Engineer: The target is a TetR family transcriptional regulator C-terminal domain-containing protein from Actinomycetota, possibly just one domain of it: MYYLVQRGCNGRGFRGGCPLGSLVTEVVDRDDRLRTIAAEAFSAWEDRLATGLAALMEQGELRHHADPGRLAEETMATVQGGYLLSTTKHKARPMRQALDAAFERLTSFAW

The starting design is a 69-residue minibinder: MKYLDRYEEAYESVKSGKPSPVSEEEFDKAVAKVESGDFDNEDDKDGLEFLISGYPFLFMFIEFQKYPD

The two are predicted to dock like this:
């Protein structure tokens, strides 16, 4: 699941745009099976990130945070928002700002 | 900060406009390690979970390097 989402859903990679953007949102509203598949892909990606964040806390790379799951959800929402805006506007800045905000949020928990 | 430093290095490289610091082959190899459970002395499952979940965000940004800011 995660692999397919990361690969741009069925091998389009990142060159054709990630289907997690606005097109996925419109399509998933029309097809309940596609909606479910996309929701599971987002959840799997978030769960893997949350597991990794928890591991960094256990290994002492990050300070302990009460909710690595929340951090993962925040990160996904931030990055997908940047992707949507950069795709729509044909500008790099929204995605860059989203990555910067997510990274700054993450490193605020570093020692 | 073994895993955080590796992510930060990739993040800074991407922000500077360079090609991906992590090739598709390197990424696929990391995923295979996590899924197979066959880890070496340098990496563990949970640290790799962080990297393989985080690197795709950088790959998404690389698509926009050709656009104006």
């Amino acid at each position: 699941m995660y692999y397919l989402v990361q690969r741009g859903c069925n091998g389009r990679g990142f060159r054709g745009g990630c289907p997690l953007g606005s097109l996925v949102t419109e399509v998933v509203d029309r097809d309940d099976r596609l909606r479910t598949i996309a929701a599971e892909a987002f959840s799997a990606w978030e769960d893997r990130l949350a597991t990794g964040l928890a591991a960094l806390m256990e290994q002492g790379e990050l300070r302990h945070h009460a909710d690595p799951g929340r951090l993962a959800e925040e990160t996904m929402a931030t990055v997908q928002g940047g992707y949507l805006l950069s795709t729509t506007k044909h500008k790099a800045r929204p995605m860059r700002q989203a990555l910067d905000a997510a990274f700054e949020r993450l490193t605020s928990f570093a020692w | 900060m073994k895993y955080l430093d590796r992510y930060e290095e990739a993040y800074e490289s991407v922000k500077s406009g360079k090609p991906s610091p992590v090739s598709e082959e390197e990424f696929d190899k990391a995923v295979a390690k996590v899924e197979s459970g066959d880890f070496d002395n340098e990496d563990d499952k949970d640290g790799l979970e962080f990297l393989i979940s985080g690197y795709p965000f950088l790959f998404m940004f690389i698509e926009f390097q050709k656009y104006p800011d």

Where does it sit?

Analyst: Its third helix lies along a largely hydrophobic surface that includes target W45, L49, V79, Y83 and M95. Its N-terminus and first helix meet target E61, L99, D100 and F103. All structures and effects on binding here are computed, with nothing measured.

Engineer: Binder Y7 rests on target F103, and binder M60 on target F14, W45, V79, Y83 and M95. What is the expected effect of Y7->I with M60->F?

Analyst: They are expected to diminish binding greatly. The variant cannot be placed reliably on the target, so there are no contacts to explain why. The starting sequence remains the working design.

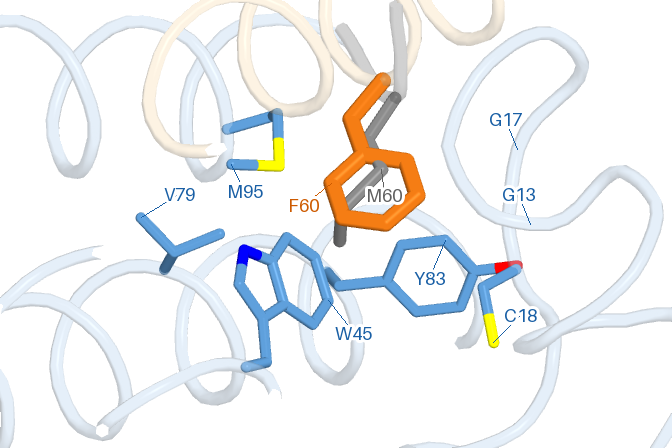
M60->F near target W45, V79, Y83 and M95, with the old side chain gray, the new one orange and target residues blue. These views use one predicted model apiece and draw its polar contacts as dashes; the text follows the consensus of the predictions, so the two can differ.

Engineer: Binder K33 makes no lasting contact, while binder F64 touches target Y83, S86, T87, A92 and M95. Would K33->Q with F64->V raise or lower predicted binding?

Analyst: Raise it, most likely. Q33 stays off the target, and V64 keeps target Y83, S86 and M95. Elsewhere, binder L4 gains packing against target E61 and L62. A smaller side chain at 64 may let the binder settle better, though neither swap is tested alone. Both enter the working design.

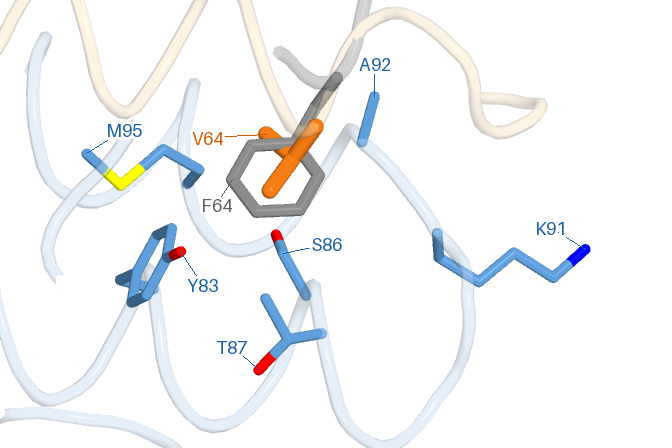
F64->V beside target Y83, S86, T87, A92 and M95.

Engineer: Binder F59 now lies against target F14 and R15, and binder M60 against target G17, Y83 and M95. Assume F59->L and M60->Q are introduced. Is binding predicted to drop?

Analyst: Yes, it is predicted to drop. L59 only grazes target G17. Q60 touches target C18 and Y83, and hydrogen bonds to target Q80 and the C18 backbone. These polar links may not repay the lost hydrophobic packing.

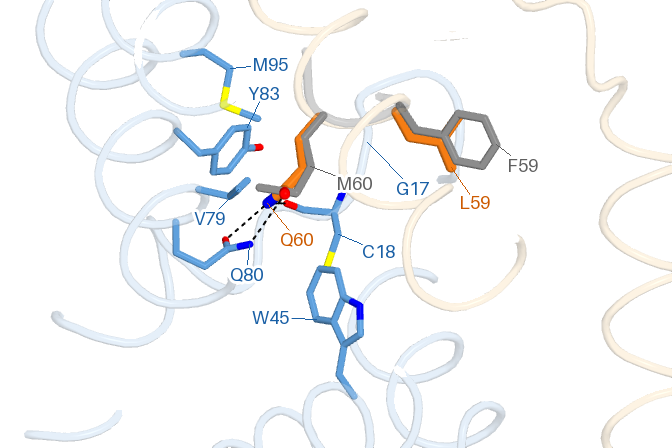
M60->Q and F59->L near target G17, C18, Q80, Y83 and M95.

Engineer: Binder F57 nestles among target W45, L49, T75, M76 and V79, and binder V64 meets target Y83, S86 and M95. Does F57->L with V64->F help or hurt?

Analyst: It hurts badly, by prediction. L57 retains only target W45 and V79, while F64 regains target T87 and A92. Leucine probably underfills the pocket at 57, and restoring the ring at 64 may add to the cost.

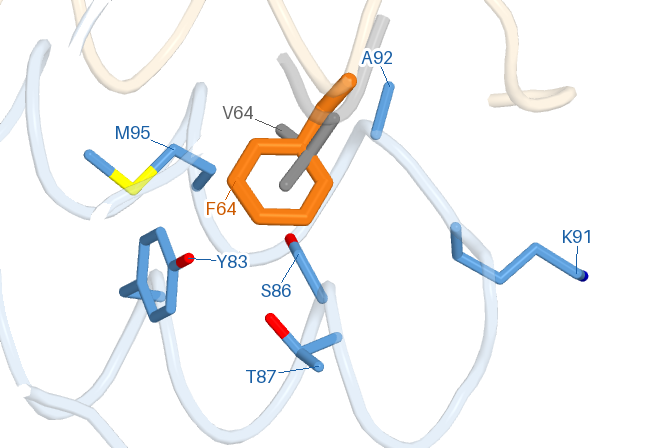
V64->F beside target Y83, S86, T87, A92 and M95.

Engineer: Binder Y11 touches target L99 and D100, hydrogen bonding to D100 and the target's R96 backbone. Binder P56 leans on target W45. What should Y11->I with P56->L do?

Analyst: Expect much weaker binding. I11 keeps only target L99. L56 adds target Y2 alongside W45, but binder S53 loses its backbone hydrogen bond to target W45. Lost hydrogen bonds in both regions could be responsible.

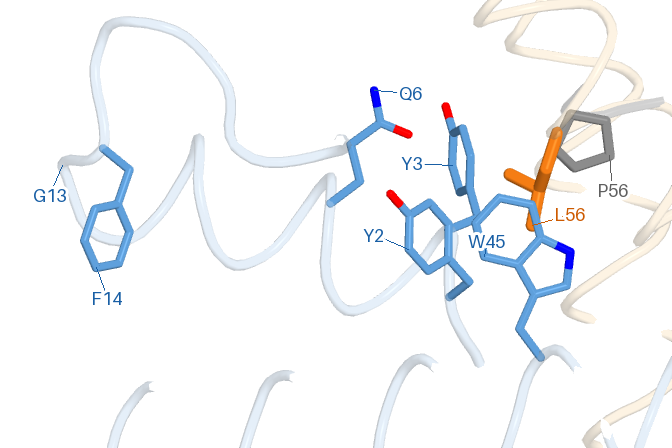
P56->L near target Y2, F14 and W45.

Engineer: Binder K2 makes a backbone hydrogen bond to target E61. Binder K15 touches target R96 and forms a salt bridge with target D100. Would K2->I with K15->Q raise or lower binding?

Analyst: Lower it, according to the prediction. I2 preserves the backbone bond, while Q15 offers target D100 only a neutral hydrogen bond. Losing the charge pair plausibly matters, although binder L4 also loses its packing against target E61 and L62.

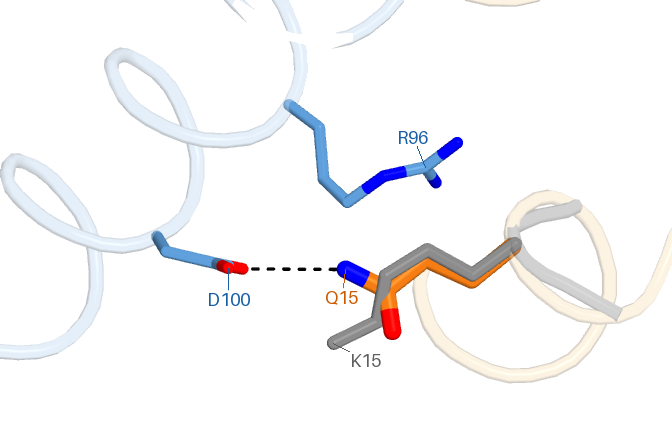
K15->Q beside target R96 and D100.

Engineer: Binder F27 just brushes target R12 and R15, and binder V64 sits against target Y83, S86 and M95. With F27->M and V64->Y, is binding predicted to drop?

Analyst: Yes, a drop is predicted. M27 has no stable contact. Y64 keeps valine's partners and adds packing and a hydrogen bond with target T87. The result fits a preference for a small residue at 64, though the swap at 27 may contribute.

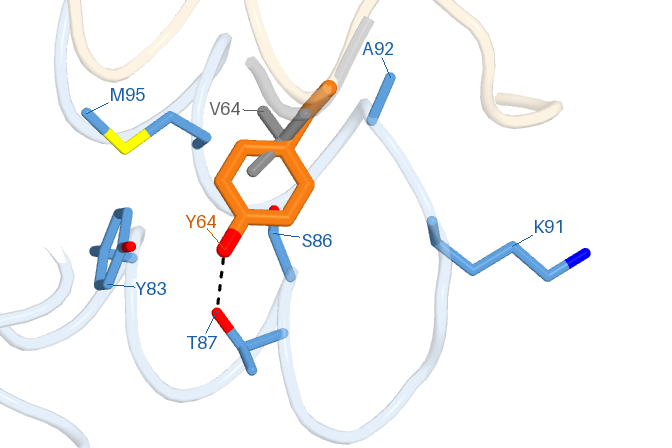
V64->Y beside target Y83, S86, T87 and M95.

Engineer: Binder M1 touches target E61. Binder S53 tucks against target R48 and L49, with a backbone hydrogen bond to target W45. Does M1->N with S53->W help or hurt?

Analyst: It is predicted to hurt severely. W53 meets target Y3 and R48 but loses W45 and L49. N1 gains a backbone bond to target E61, while binder Y3 and L4 lose theirs. Tryptophan may be too bulky here, and the rearranged N-terminus could also be costly.

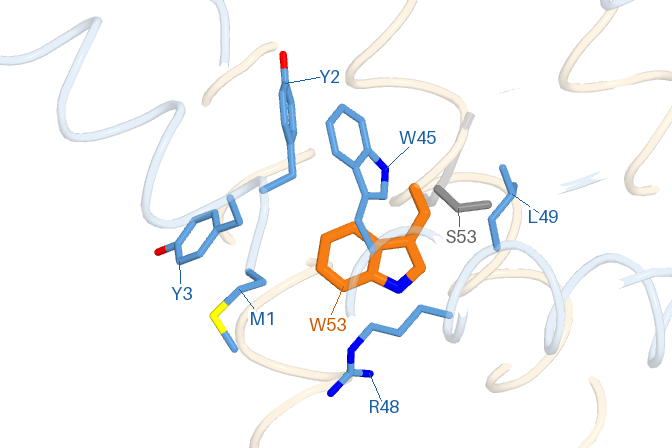
S53->W among target Y3, W45, R48 and L49.

Engineer: Binder K15 pairs with target D100 and touches target R96, while binder F61 covers target M95, R96 and L99. What is the expected effect of K15->R with F61->Y?

Analyst: They are expected to enhance binding, and both join the working design. Binder R15 keeps the salt bridge and packs against target D100, despite the like charge of target R96 nearby. Y61 keeps the same partners. Arginine may fit the aspartate better, but the contacts don't settle which swap helps.

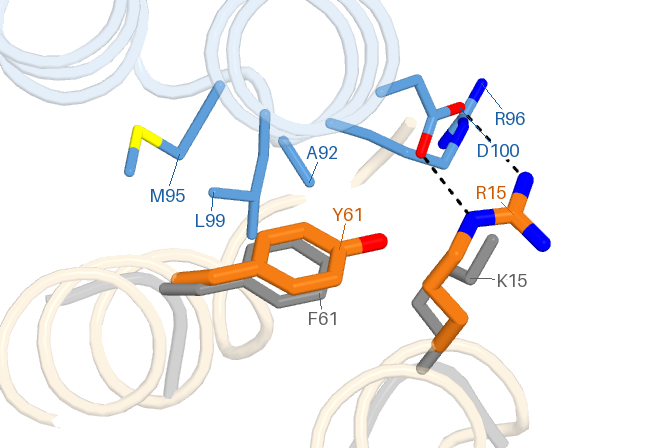
F61->Y and K15->R near target M95, R96, L99 and D100.

Engineer: Binder F27 skims target F14 and R15, and binder F50 spans target G52, L53, L56 and L106. Relative to the new working design, would F27->I with F50->L raise or lower predicted binding?

Analyst: Lower it, most likely. I27 makes no persistent contact, and L50 reaches only target G52 and L56. Glycine leaves a hollow on the target helix that a broad ring probably fills better than leucine does.

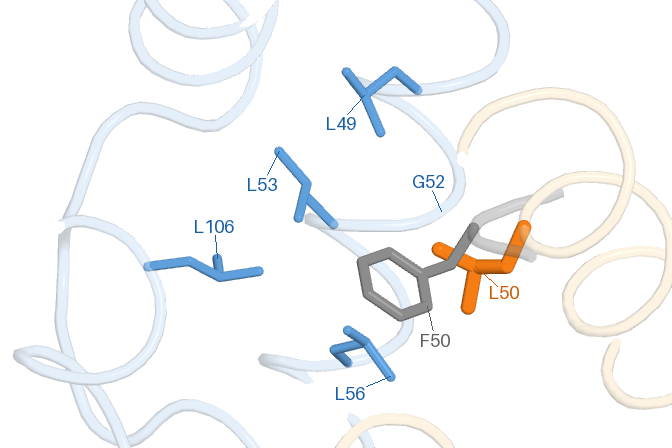
F50->L against target G52, L53, L56 and L106.

Engineer: Assume F27->H and S53->A are introduced. Binder F27 only skims target F14 and R15, while binder S53 contacts target W45, R48 and L49. Is binding predicted to drop?

Analyst: No, it is predicted to stay about level, so neither swap is kept. H27 rests on target R12, and A53 preserves all of serine's contacts. The bond to target W45 comes from the binder's backbone, so small size seems to matter more than the hydroxyl.

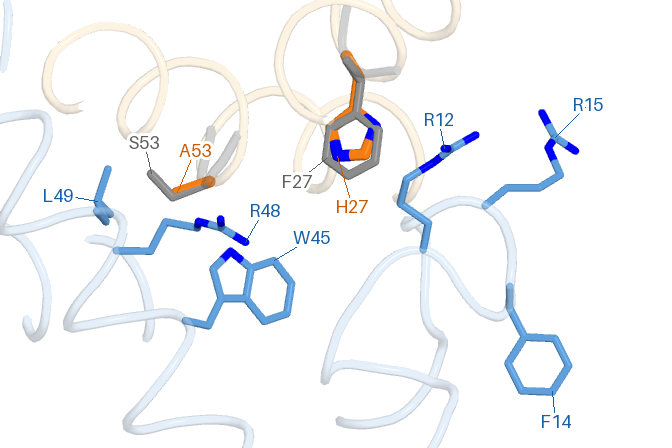
S53->A and F27->H near target R12, W45, R48 and L49.

Engineer: Binder G47 lies at the fringe of target A55, L56 and Q59, and binder P56 rests on target W45. Does G47->S with P56->Q help or hurt?

Analyst: It hurts predicted binding. S47 hydrogen bonds to target Q59. Q56 touches target G11 and W45 and bonds to the backbone of target G13 and G16. Meanwhile binder Y3 loses packing against target L56 and E61, so the new bonds may come at the expense of fit elsewhere.

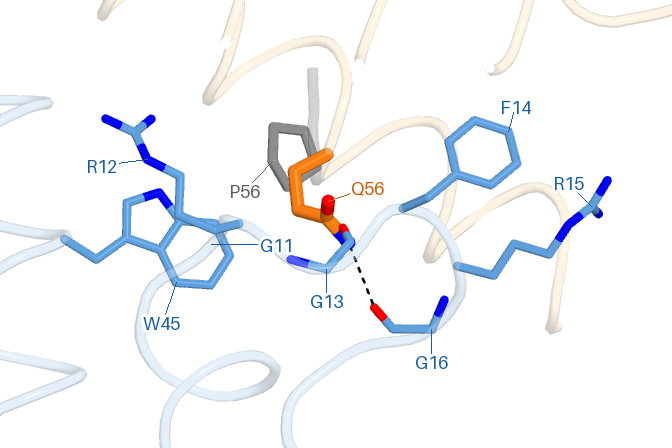
P56->Q near target G11, G13, G16 and W45.

Engineer: Binder E49 lies against target R48 and T51, forming a salt bridge with the arginine. Binder P68 shares a backbone-to-backbone hydrogen bond with target A92. What is expected from E49->W with P68->K?

Analyst: A large loss of binding is expected. W49 finds no steady partner, and K68 scarcely reaches target H90 and K91, although binder D69 picks up a bond to the target's A92 backbone. The lost salt bridge and a rearranged tail are both plausible causes.

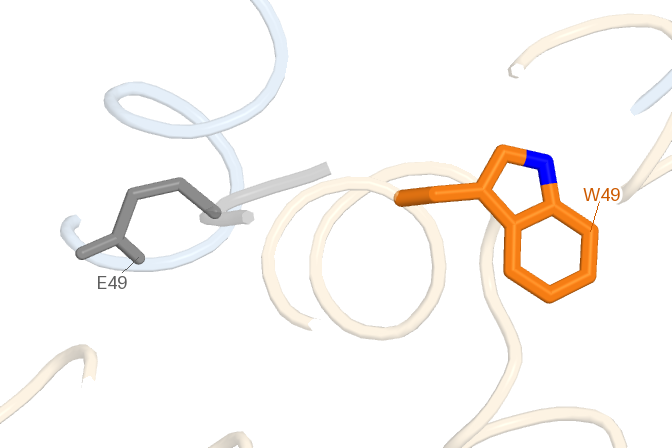
E49->W, with the old binder laid onto the new pose and no target residue close enough to draw.

Engineer: Binder Y11 contacts target L99 and F103 and hydrogen bonds to target D100. Binder Y67 lies against target S86, H90 and K91. Would Y11->F with Y67->F raise or lower binding?

Analyst: The prediction is lower. Both rings keep their packing partners, but F11 now touches target D100 without a hydrogen bond. That suggests the hydroxyl at 11 is useful, although the one at 67 disappears at the same time.

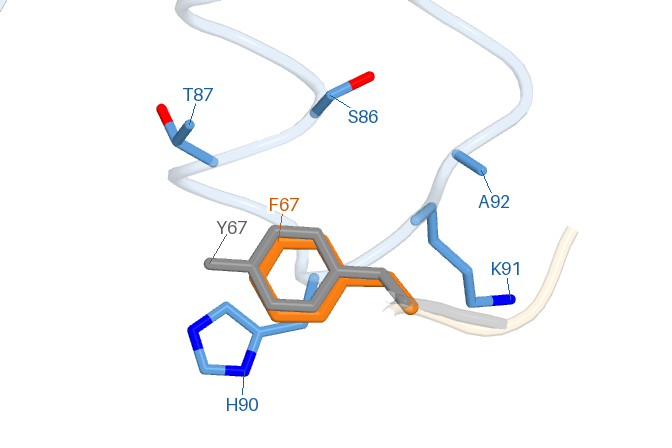
Y67->F beside target S86, H90 and K91.

Engineer: Binder Y3 touches target L56 and E61, with a backbone bond to the latter, and binder Y67 meets target S86, H90 and K91. Given Y3->H and Y67->S, is binding predicted to drop?

Analyst: Yes, it is predicted to drop steeply. H3 keeps the backbone bond and adds a side-chain bond to target E61, but loses the packing. S67 hardly reaches target H90. Both ends of the binder give up aromatic packing, which probably outweighs the added bond.

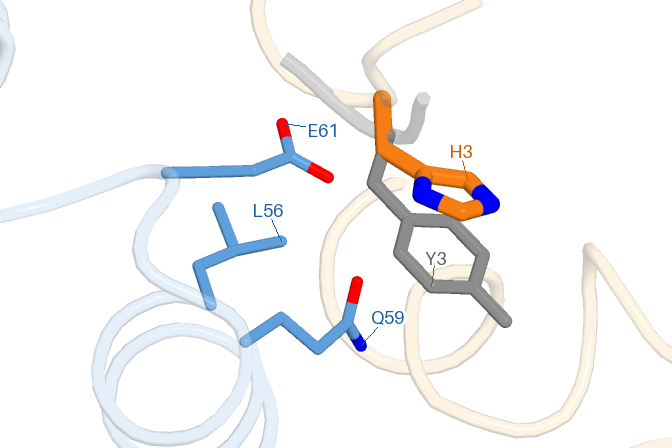
Y3->H beside target L56, Q59 and E61.

Engineer: Binder S53 contacts target W45, R48 and L49, and binder M60 now sits on target V79, Y83 and M95. Does S53->E with M60->S help or hurt?

Analyst: It hurts modelled binding greatly. E53 keeps serine's contacts and adds packing and a hydrogen bond with target W45. S60 touches target G17 and Y83 and bonds to the G17 backbone, but abandons target V79 and M95. Vacating that hydrophobic patch while crowding a charge against target L49 is a likely explanation.

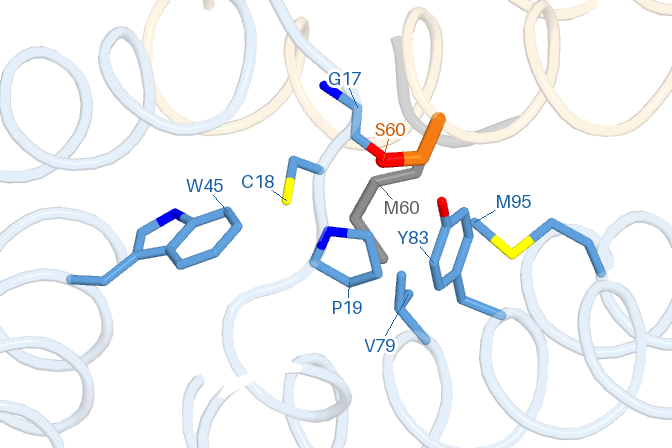
M60->S near target G17, V79, Y83 and M95.

Engineer: Binder Y11 engages target L99, D100 and F103. Binder E63 touches target G17 and Y83, hydrogen bonding to the tyrosine. What is the expected effect of Y11->E with E63->P?

Analyst: They are expected to diminish binding sharply. No dependable bound arrangement emerges, so any reason is conjecture. Glutamate could repel target D100, and proline, lacking a backbone NH, could distort the binder's third helix.

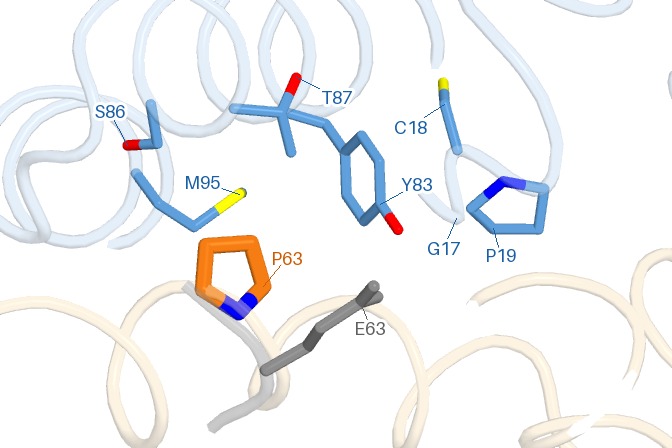
E63->P near target G17, C18, P19 and Y83.

Engineer: Which design comes out best overall?

Analyst: The one carrying K15->R, K33->Q, F61->Y and F64->V, which is predicted to bind far better than the start: MKYLDRYEEAYESVRSGKPSPVSEEEFDKAVAQVESGDFDNEDDKDGLEFLISGYPFLFMYIEVQKYPD

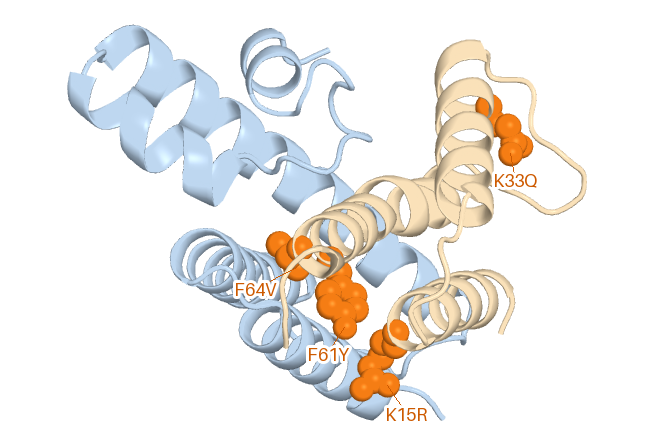
The whole final complex, with the target pale blue, the binder pale orange and the side chains that differ from the start as orange spheres.

Engineer: What does this target want from a binder?

Analyst: The predictions favor a hydrophobic face on the binder's third helix, with side chains sized to each spot. That means aromatic rings at 50, 57 and 61, methionine at 60, proline at 56, serine or alanine at 53, and compact valine at 64. Binder Y3 and Y67 supply packing at either end.

Around that face, they favor an acid at binder 49 for target R48, and a tyrosine at 11 and a positive side chain at 15 for target D100. Backbone hydrogen bonds to target E61 and A92 hold the ends.

Because the swaps come in pairs, each preference is an inference. Still, the predictions argue against shrinking binder F50 or F57, adding bulk at 53, 56 or 64, making 60 polar, or putting proline at 63. Variants that gain hydrogen bonds while giving up hydrophobic packing repeatedly fare worse.